# Fitting a minibinder to a PTS sugar transporter subunit

The target is subunit IIA of a PTS sugar transporter from Bacillota. The site combines a stretch of loops, bearing aromatic rings and exposed backbone, with a partly hydrophobic helical surface. An 84-residue minibinder meets it with helices 1 and 3.

Target sequence: MAFIKIENLKIRSEAMDAYTALREIGKLLVDAQSVKSQYIENMISSYQEFGPYFVIAPGVAIAHAKPDESVLRDDIALMICHSPVIFNSHNDPVTLLFGLCATGSHQHMEVLMKVANLLSDTDAQKQIMAVNNVSQLYELLNDLSEETQKG

Starting binder: MKYIKELYKLGYKFLQEYSKEDDAKGRKKIREKYQKKFGELAEEIEEENDDEEVIEFVRWESELFKVYFKIIQKLDEQKKKEKQ

Co-folded model of the target and the binder:
């Protein structure tokens, strides 16, 4: 039912550099047993080689690496960065950092559509940034996901 | 991996051009330009490779780019409404 599991949510007030932010969002996926630790290194290697390709819109990143054997299941995580992260992208600074892993090309379309709908609504983004804890974030994300389905 | 580099390079160039354009028509033109470029690159990679892992990877990144295009298009539509 939940589009992002509560254990895959994090709110950070402390400043983080780009590498720390990638390791933190990747750690959520490791702790969820959705990826091996190698997936974190894969994301960091991709960032070092290709730059901040995953910062897709102002303030928003969807960190990911190529599907490979380090991905155990499809999953998604979200970290709210109140001290926004600089990735050296034209879309910096990032306040909404998603982490994504997939075992294949088509298995995440429903979740990605929910992310797209959420990110396309600036009022939703403002509400997300205003929550005080992970429980409120979890409930808000579920409520917002259901509202977009009704529209 | 050569294919990863080419795909991500194209995506990064799209984001750079897109971030510099403020006009709605210009932004749409940039989205259409890069959707075509990405489709052409994906076809080229698939024609030059028989490896199923490469083909699945190209398909995976293609689906992610489609989602990225949808997100930024919707954000542009929302931003336009707020200015009015």
């Amino acid at each position: 039912m939940a589009f992002i599991k509560i254990e895959n949510l994090k709110i950070r007030s402390e400043a983080m550099d780009a590498y720390t932010a990638l390791r933190e969002i990747g750690k959520l996926l490791v702790d969820a047993q959705s990826v091996k630790s190698q997936y974190i290194e894969n994301m960091i290697s991709s960032y070092q080689e290709f730059g901040p390709y995953f910062v897709i819109a102002p303030g928003v990143a969807i960190a990911h690496a190529k599907p490979d054997e380090s991905v155990l299941r499809d999953d998604i995580a979200l970290m709210i960065c109140h001290s926004p992260v600089i990735f050296n992208s034209h879309n910096d600074p990032v306040t909404l950092l998603f982490g994504l892993c997939a075992t294949g090309s088509h298995q995440h379309m429903e979740v990605l559509m929910k992310v797209a709908n959420l990110l396309s609504d600036t009022d939703a983004q403002k509400q997300i940034m205003a929550v005080n804890n992970v429980s409120q974030l979890y409930e808000l994300l579920n409520d917002l996901s259901e509202e977009t389905q009704k529209g | 991996m050569k294919y990863i580099k080419e795909l991500y390079k194209l995506g990064y160039k799209f984001l750079q051009e897109y971030s510099k354009e403020d006009d709605a028509k210009g932004r749409k033109k940039i989205r259409e330009k890069y959707q075509k470029k990405f489709g052409e690159l994906a076809e080229e990679i698939e024609e030059e490779n028989d490896d199923e892992e490469v083909i699945e990877f190209v398909r995976w990144e293609s689906e992610l780019f489609k989602v990225y295009f949808k997100i930024i298009q919707k954000l542009d539509e929302q931003k336009k409404k707020e200015k009015q």

Every structure and binding effect here is computed, not measured. Each trial applies two mutations to the current lead, which changes only where stated.

## Contacts at both ends of the site

Trial 1 combines Y8F and K70M, which are expected to weaken the complex. The binder's Tyr8 (helix 1) rests against target Phe50 and Tyr53, and its Lys70 (helix 3) against target Met113. Both substitutions remove a polar tip, but the variant cannot be placed reliably, so the cause is unclear.

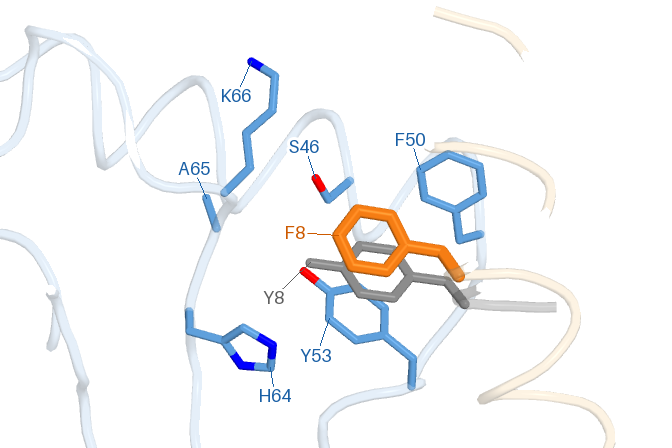
Y8F near target Phe50 and Tyr53, with the old side chain gray, the new one orange and target residues blue. Throughout, dashed lines are the polar contacts of just the one model drawn; the text counts only contacts that most of the models share.

Trial 2 changes helix 3 by E63D and Q78E, with little net effect on predicted binding. Originally, binder Glu63 touches target Met109 and binder Gln78 hydrogen-bonds to target Thr122. The new binding geometry is uncertain, so these contacts may or may not survive.

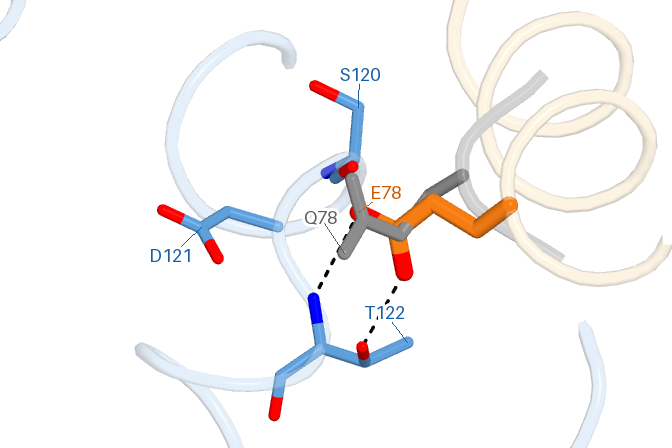
Q78E beside target Ser120, Asp121 and Thr122.

## The loop face and the middle of helix 3

Here's the takeaway for trial 3, G11Y with F57Y: predicted binding improves greatly. On helix 1, Gly11 has no steady contact, whereas Tyr11 hydrogen-bonds to the backbone of target Ile56. On helix 3, Tyr57 keeps its predecessor's contact with target Lys66. The binder's Tyr12 also gains hydrogen bonds to the backbone of target Phe50 and Tyr53. Tyrosine plausibly suits these loops because its hydroxyl can reach exposed backbone. The pair shares the credit and enters the current lead.

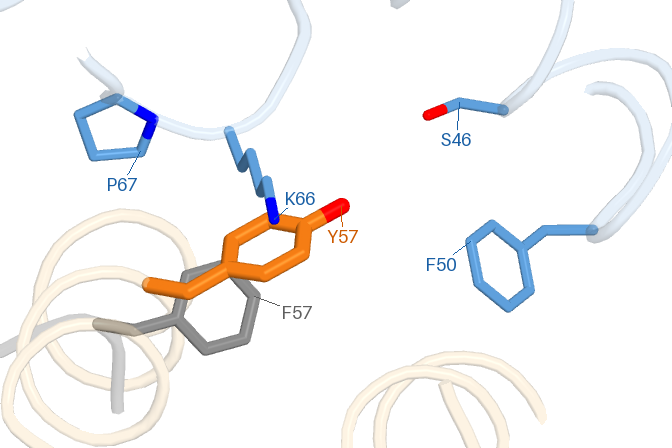
F57Y near target Phe50, Lys66 and Pro67.

In trial 4's Y11H and L75W variant, predicted recognition of the target is far poorer. Histidine is shorter than the tyrosine that reaches target Ile56, and tryptophan may crowd a spot on helix 3 where leucine only grazes target Ala57, Leu119 and Ser120. Without a dependable model of the complex, both explanations are guesses.

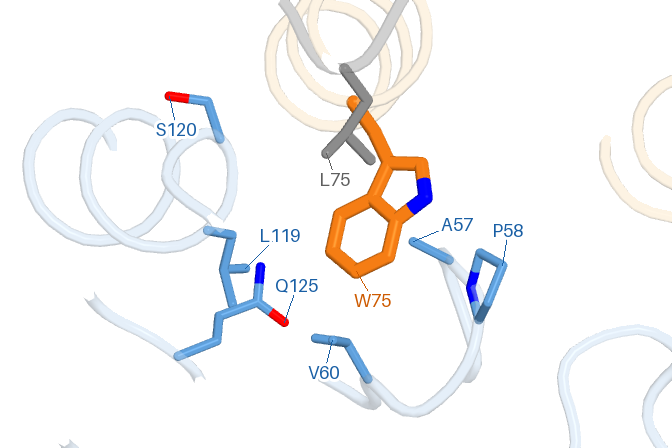
L75W near target Ala57, Leu119 and Ser120.

If the binder takes Y12W and Q78R, as in trial 5, it is predicted to bind less strongly. Trp12 lies against target Pro52 and His90 but loses the tyrosine's two backbone hydrogen bonds. Arg78 trades target Thr122 for salt bridges with target Asp121 and Asp123, which apparently do not compensate.

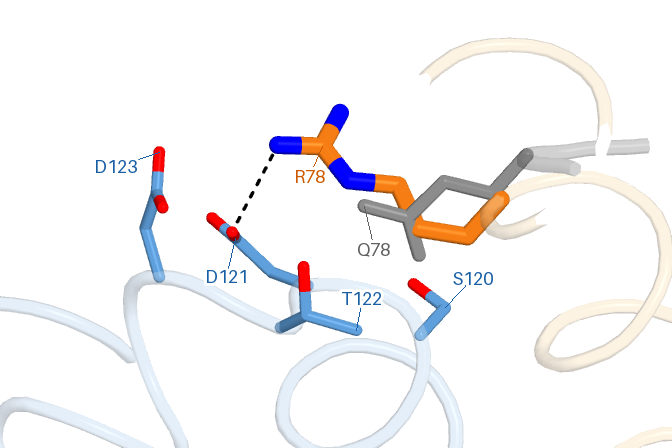
Q78R beside target Asp121, Thr122 and Asp123.

Trial 6, Y8A with L64E, is expected to weaken the complex severely. Alanine removes the ring that meets target Phe50 and Tyr53, while glutamate puts a charge on helix 3 where leucine touches target His64 and Leu112. Either could be costly, but the new arrangement is too uncertain to tell.

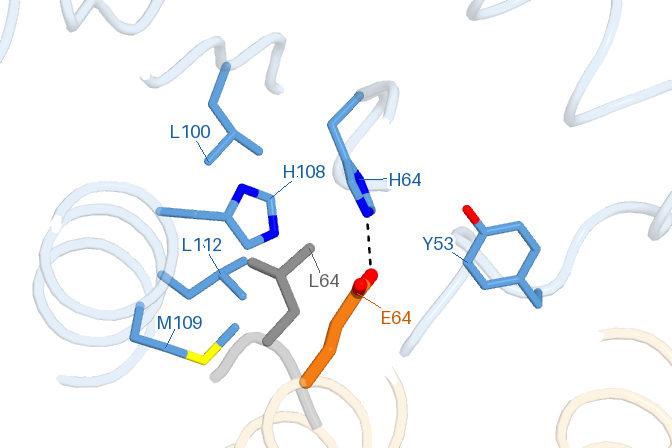
L64E near target His64, His108 and Leu112.

Trial 7 brings Y12Q and L64W, and the predicted result is impaired binding. Gln12 gives up the backbone bonds and only brushes target His90. Trp64 adds contacts with target Ile62 and Leu100, but the binder's Trp60 loses Leu100, suggesting that the two large rings compete for space.

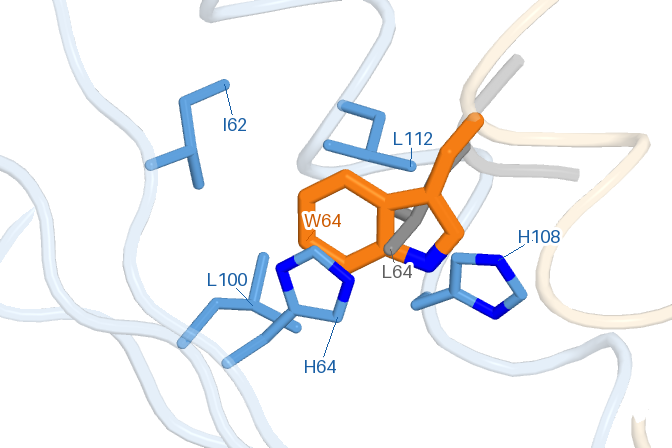
L64W among target Ile62, His64, Leu100 and Leu112.

## Along helix 3 and its neighboring tyrosines

For trial 8, Y57F with Q78R, the takeaway is that modelled binding deteriorates. Phe57 still touches target Lys66 and adds Pro67, while Arg78 forms a salt bridge with target Asp121 and keeps a hydrogen bond to Thr122. The one clear loss lies elsewhere, in binder Tyr12's bond to the backbone of target Phe50.

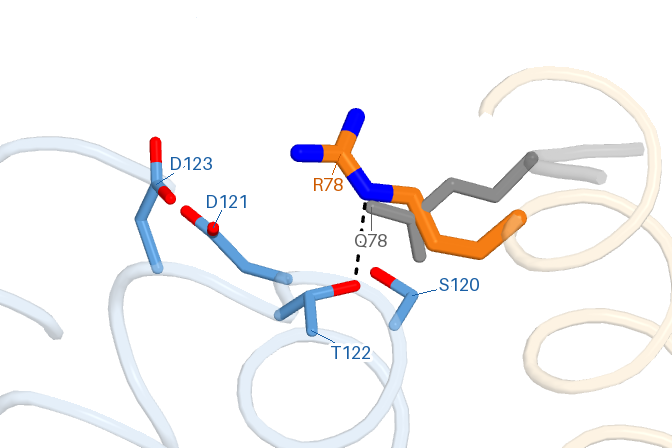
Q78R near target Ser120, Asp121 and Thr122.

With Y8E and Y68H in trial 9, computed recognition is much poorer. Glu8 still meets target Phe50 and Tyr53, and His68 on helix 3 still meets target Ile56, but smaller, more polar side chains probably cover these hydrophobic groups poorly. Binder Tyr11 and Tyr12 each lose a backbone hydrogen bond too.

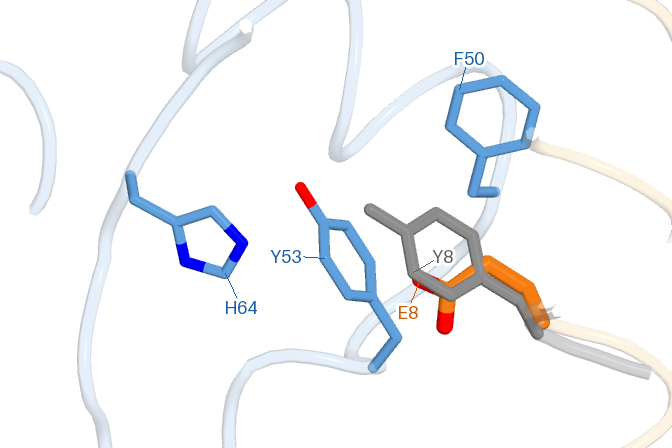
Y8E beside target Phe50, Tyr53 and His64.

Given Y57F and Q78S in trial 10, the binder should, by prediction, hold the target less strongly. Phe57 stays against target Lys66, while the short Ser78 leaves target Thr122 for the backbone of Ser120. Both trials restoring Phe57 fare worse, hinting that the hydroxyl matters, though both also replace Gln78.

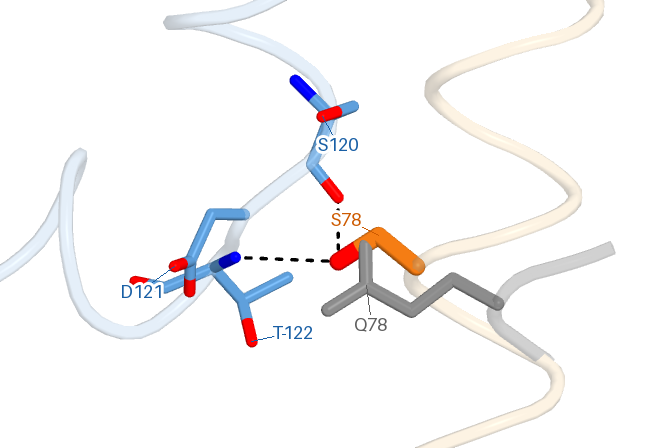
Q78S beside target Ser120, Asp121 and Thr122.

In trial 11, L64I and Q78S are expected to loosen the complex. Ile64 keeps target His64 but swaps Leu112 for Gln107, and Ser78 hardly reaches the target. Binder Tyr11 and Tyr12 lose all their bonds to the loop backbone, suggesting that changes on helix 3 can shift how helix 1 sits.

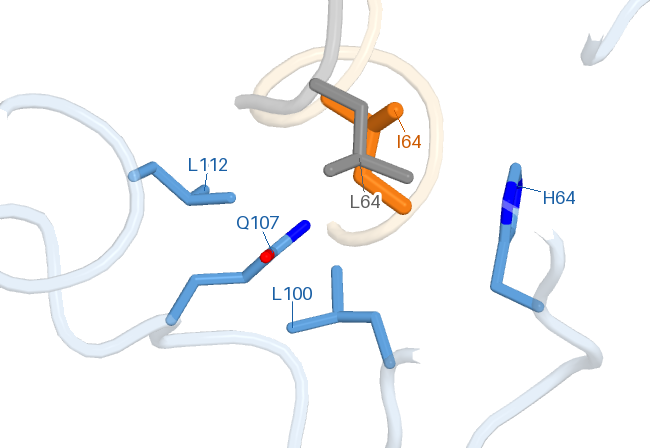
L64I near target His64, Gln107 and Leu112.

Trial 12 alters helix 3 by I71Y and Q78E, and predicted binding is badly impaired. Ile71 sits against target Ala116 and Leu119. Tyrosine leaves Ala116, spreads toward target Ala57 and Val60, and hydrogen-bonds to target Gln125. Since Glu78 keeps its hold on target Thr122 and featured in a neutral trial, the bulky ring is the likelier cause.

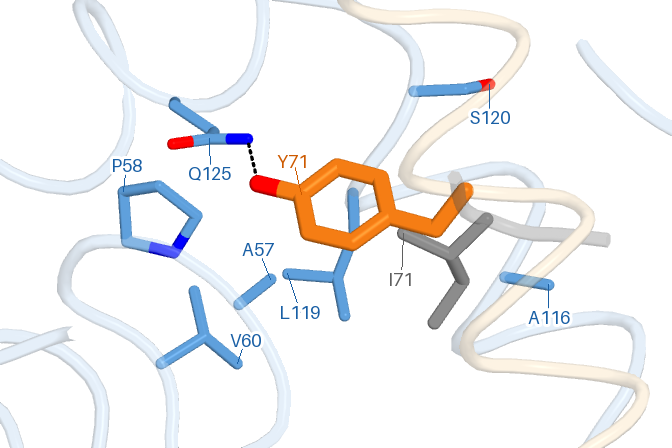
I71Y among target Ala57, Ala116, Leu119 and Gln125.

## The rim of the loop face

The takeaway from trial 13, K5R with Q16E on helix 1, is that predicted binding improves. Arg5 keeps the lysine's contact with target Phe50 and adds a salt bridge to target Glu49. Position 16 has no steady contact before or after, so the salt bridge is the more plausible explanation, although it is not tested alone. Both mutations join the current lead.

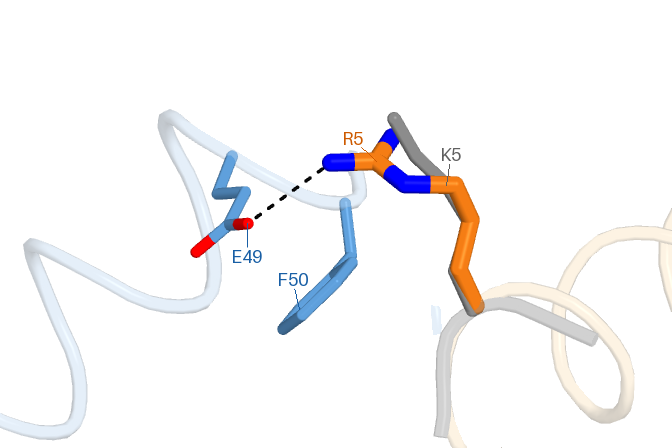
K5R beside target Glu49 and Phe50.

In trial 14's helix 3 variant, E61L with I72Y, modelled recognition is essentially intact. Leu61 gives up the glutamate's hydrogen bond to target His64. Where isoleucine only skims target Ile56, Tyr72 bonds to that residue's backbone and to target Asn91. With binder Glu53 and Glu56 also losing polar contacts, gains and losses may cancel.

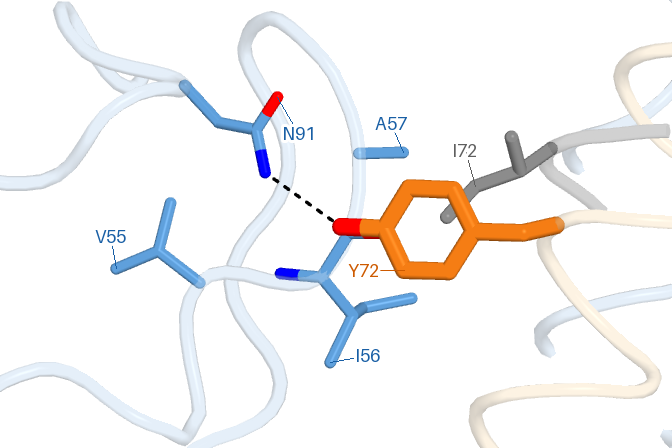
I72Y near target Ile56, Ala57 and Asn91.

## Around target His108 and across the interface

If helix 3 receives W60M and L64S, as in trial 15, the binder is predicted to bind more strongly. Trp60 spans many target residues, including His64, Pro67 and Leu100, whereas Met60 touches just target Ser105 and His108. Ser64 makes only glancing contact. Meanwhile, binder Tyr11, Leu15 and Glu16 gain contacts with target Ile56, Asn91 and His90, respectively. Less bulk on helix 3 may let helix 1 settle closer. The current lead takes both mutations.

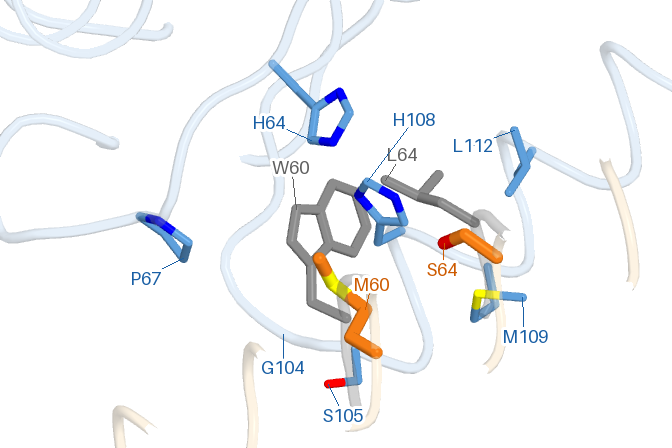
W60M and L64S near target His64, Ser105, His108 and Leu112.

Trial 16, Y11N with E82W, is expected to leave the complex about as stable. Asn11 loses target Ile56, and Trp82, replacing an unengaged glutamate at the end of helix 3, only grazes target Lys126. Binder Tyr12 loses its backbone bonds but picks up target His90, and binder Met60 gains target Met109. These contacts do not readily explain the tolerance, but Tyr11 appears replaceable here.

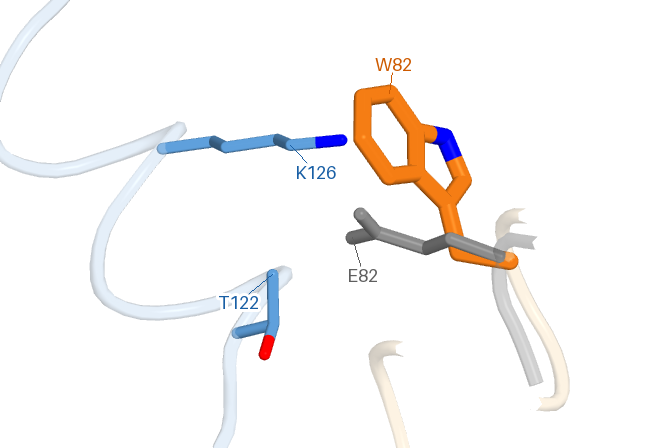
E82W near target Thr122 and Lys126.

Trial 17 introduces M60N and S64V, and a large impairment in predicted binding follows. The shorter, polar Asn60 loses target His108 and scarcely touches Gly104 and Ser105. Val64 gains firmer contact with target Leu112, but binder Tyr11 lets go of target Ile56. The fit appears sensitive to this pair of positions.

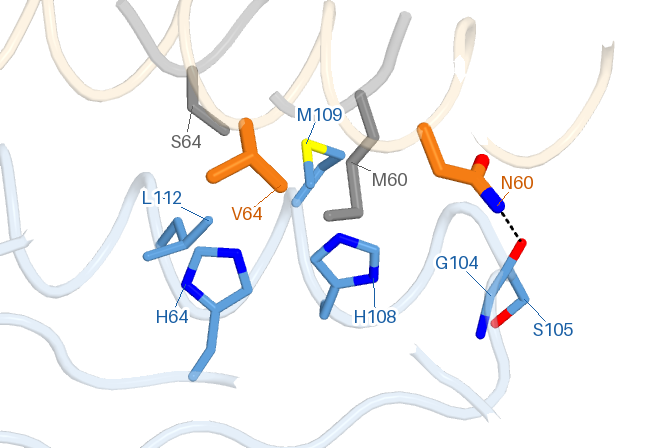
M60N and S64V near target Ser105, His108 and Leu112.

For Y12I and M60I in trial 18, computed binding deteriorates sharply. Ile12 still lies on target Pro52 and Tyr53, but has no hydroxyl to offer their loop. Ile60 keeps target His108 and exchanges Ser105 for Gly104. Its branched shape may fit less easily than flexible methionine.

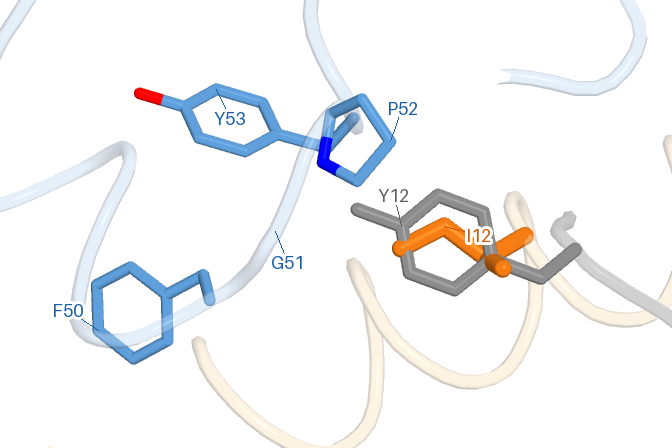
Y12I beside target Phe50, Gly51, Pro52 and Tyr53.

In trial 19's M60F and E63I variant, predicted recognition is poorer. Phe60 reaches target Pro67 and Ala102, and Ile63 extends from target Met109 to Ser105 and His108. However, binder Leu15 and Glu16 lose the contacts gained in trial 15, and binder Tyr57 loses a hydrogen bond to the backbone of target Lys66. Renewed bulk may unseat them.

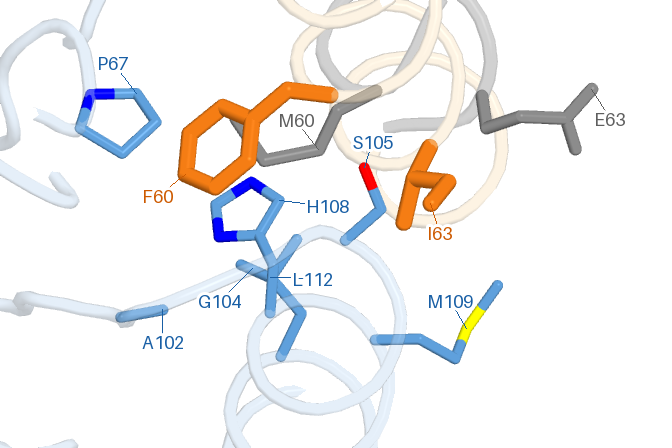
M60F and E63I near target Pro67, Ser105, His108 and Met109.

## What this target wants

The best design comes from trial 15 and carries K5R, G11Y, Q16E, F57Y, W60M and L64S. It is predicted to bind far better than the starting binder, with a confidently modelled interface.

Final binder: MKYIRELYKLYYKFLEEYSKEDDAKGRKKIREKYQKKFGELAEEIEEENDDEEVIEYVRMESESFKVYFKIIQKLDEQKKKEKQ

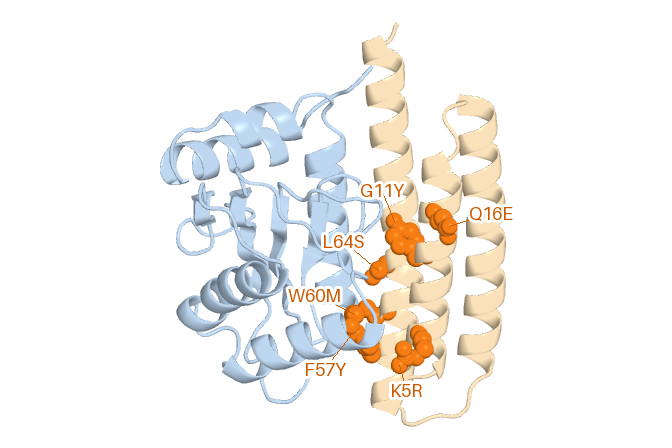
The final complex, with the target pale blue, the binder pale orange and side chains that differ from the start as orange spheres.

Because mutations come in pairs, preferences at single positions are inferences. On helix 1, the predictions favor Arg5 opposite target Glu49, Tyr8 against target Phe50 and Tyr53, and Tyr12 within reach of that loop's backbone. Every trial replacing Tyr8 or Tyr12 fares worse. Binder Tyr11 engages target Ile56, though it seems less essential.

On helix 3, they favor Tyr57 by target Lys66, and flexible Met60 paired with small Ser64 near target His108. Binder Val67, Tyr68 and Ile71 provide hydrophobic cover for target Leu112, Met113, Ile56 and Ala116, while binder Gln78 hydrogen-bonds to the backbone from target Leu119 to Asp121.

The predictions discourage large rings at binder positions 60, 64, 71 and 75, and charges at 8 and 64. Extra contacts on helix 3 seem to be a poor trade when they cost helix 1 its fit against the loops.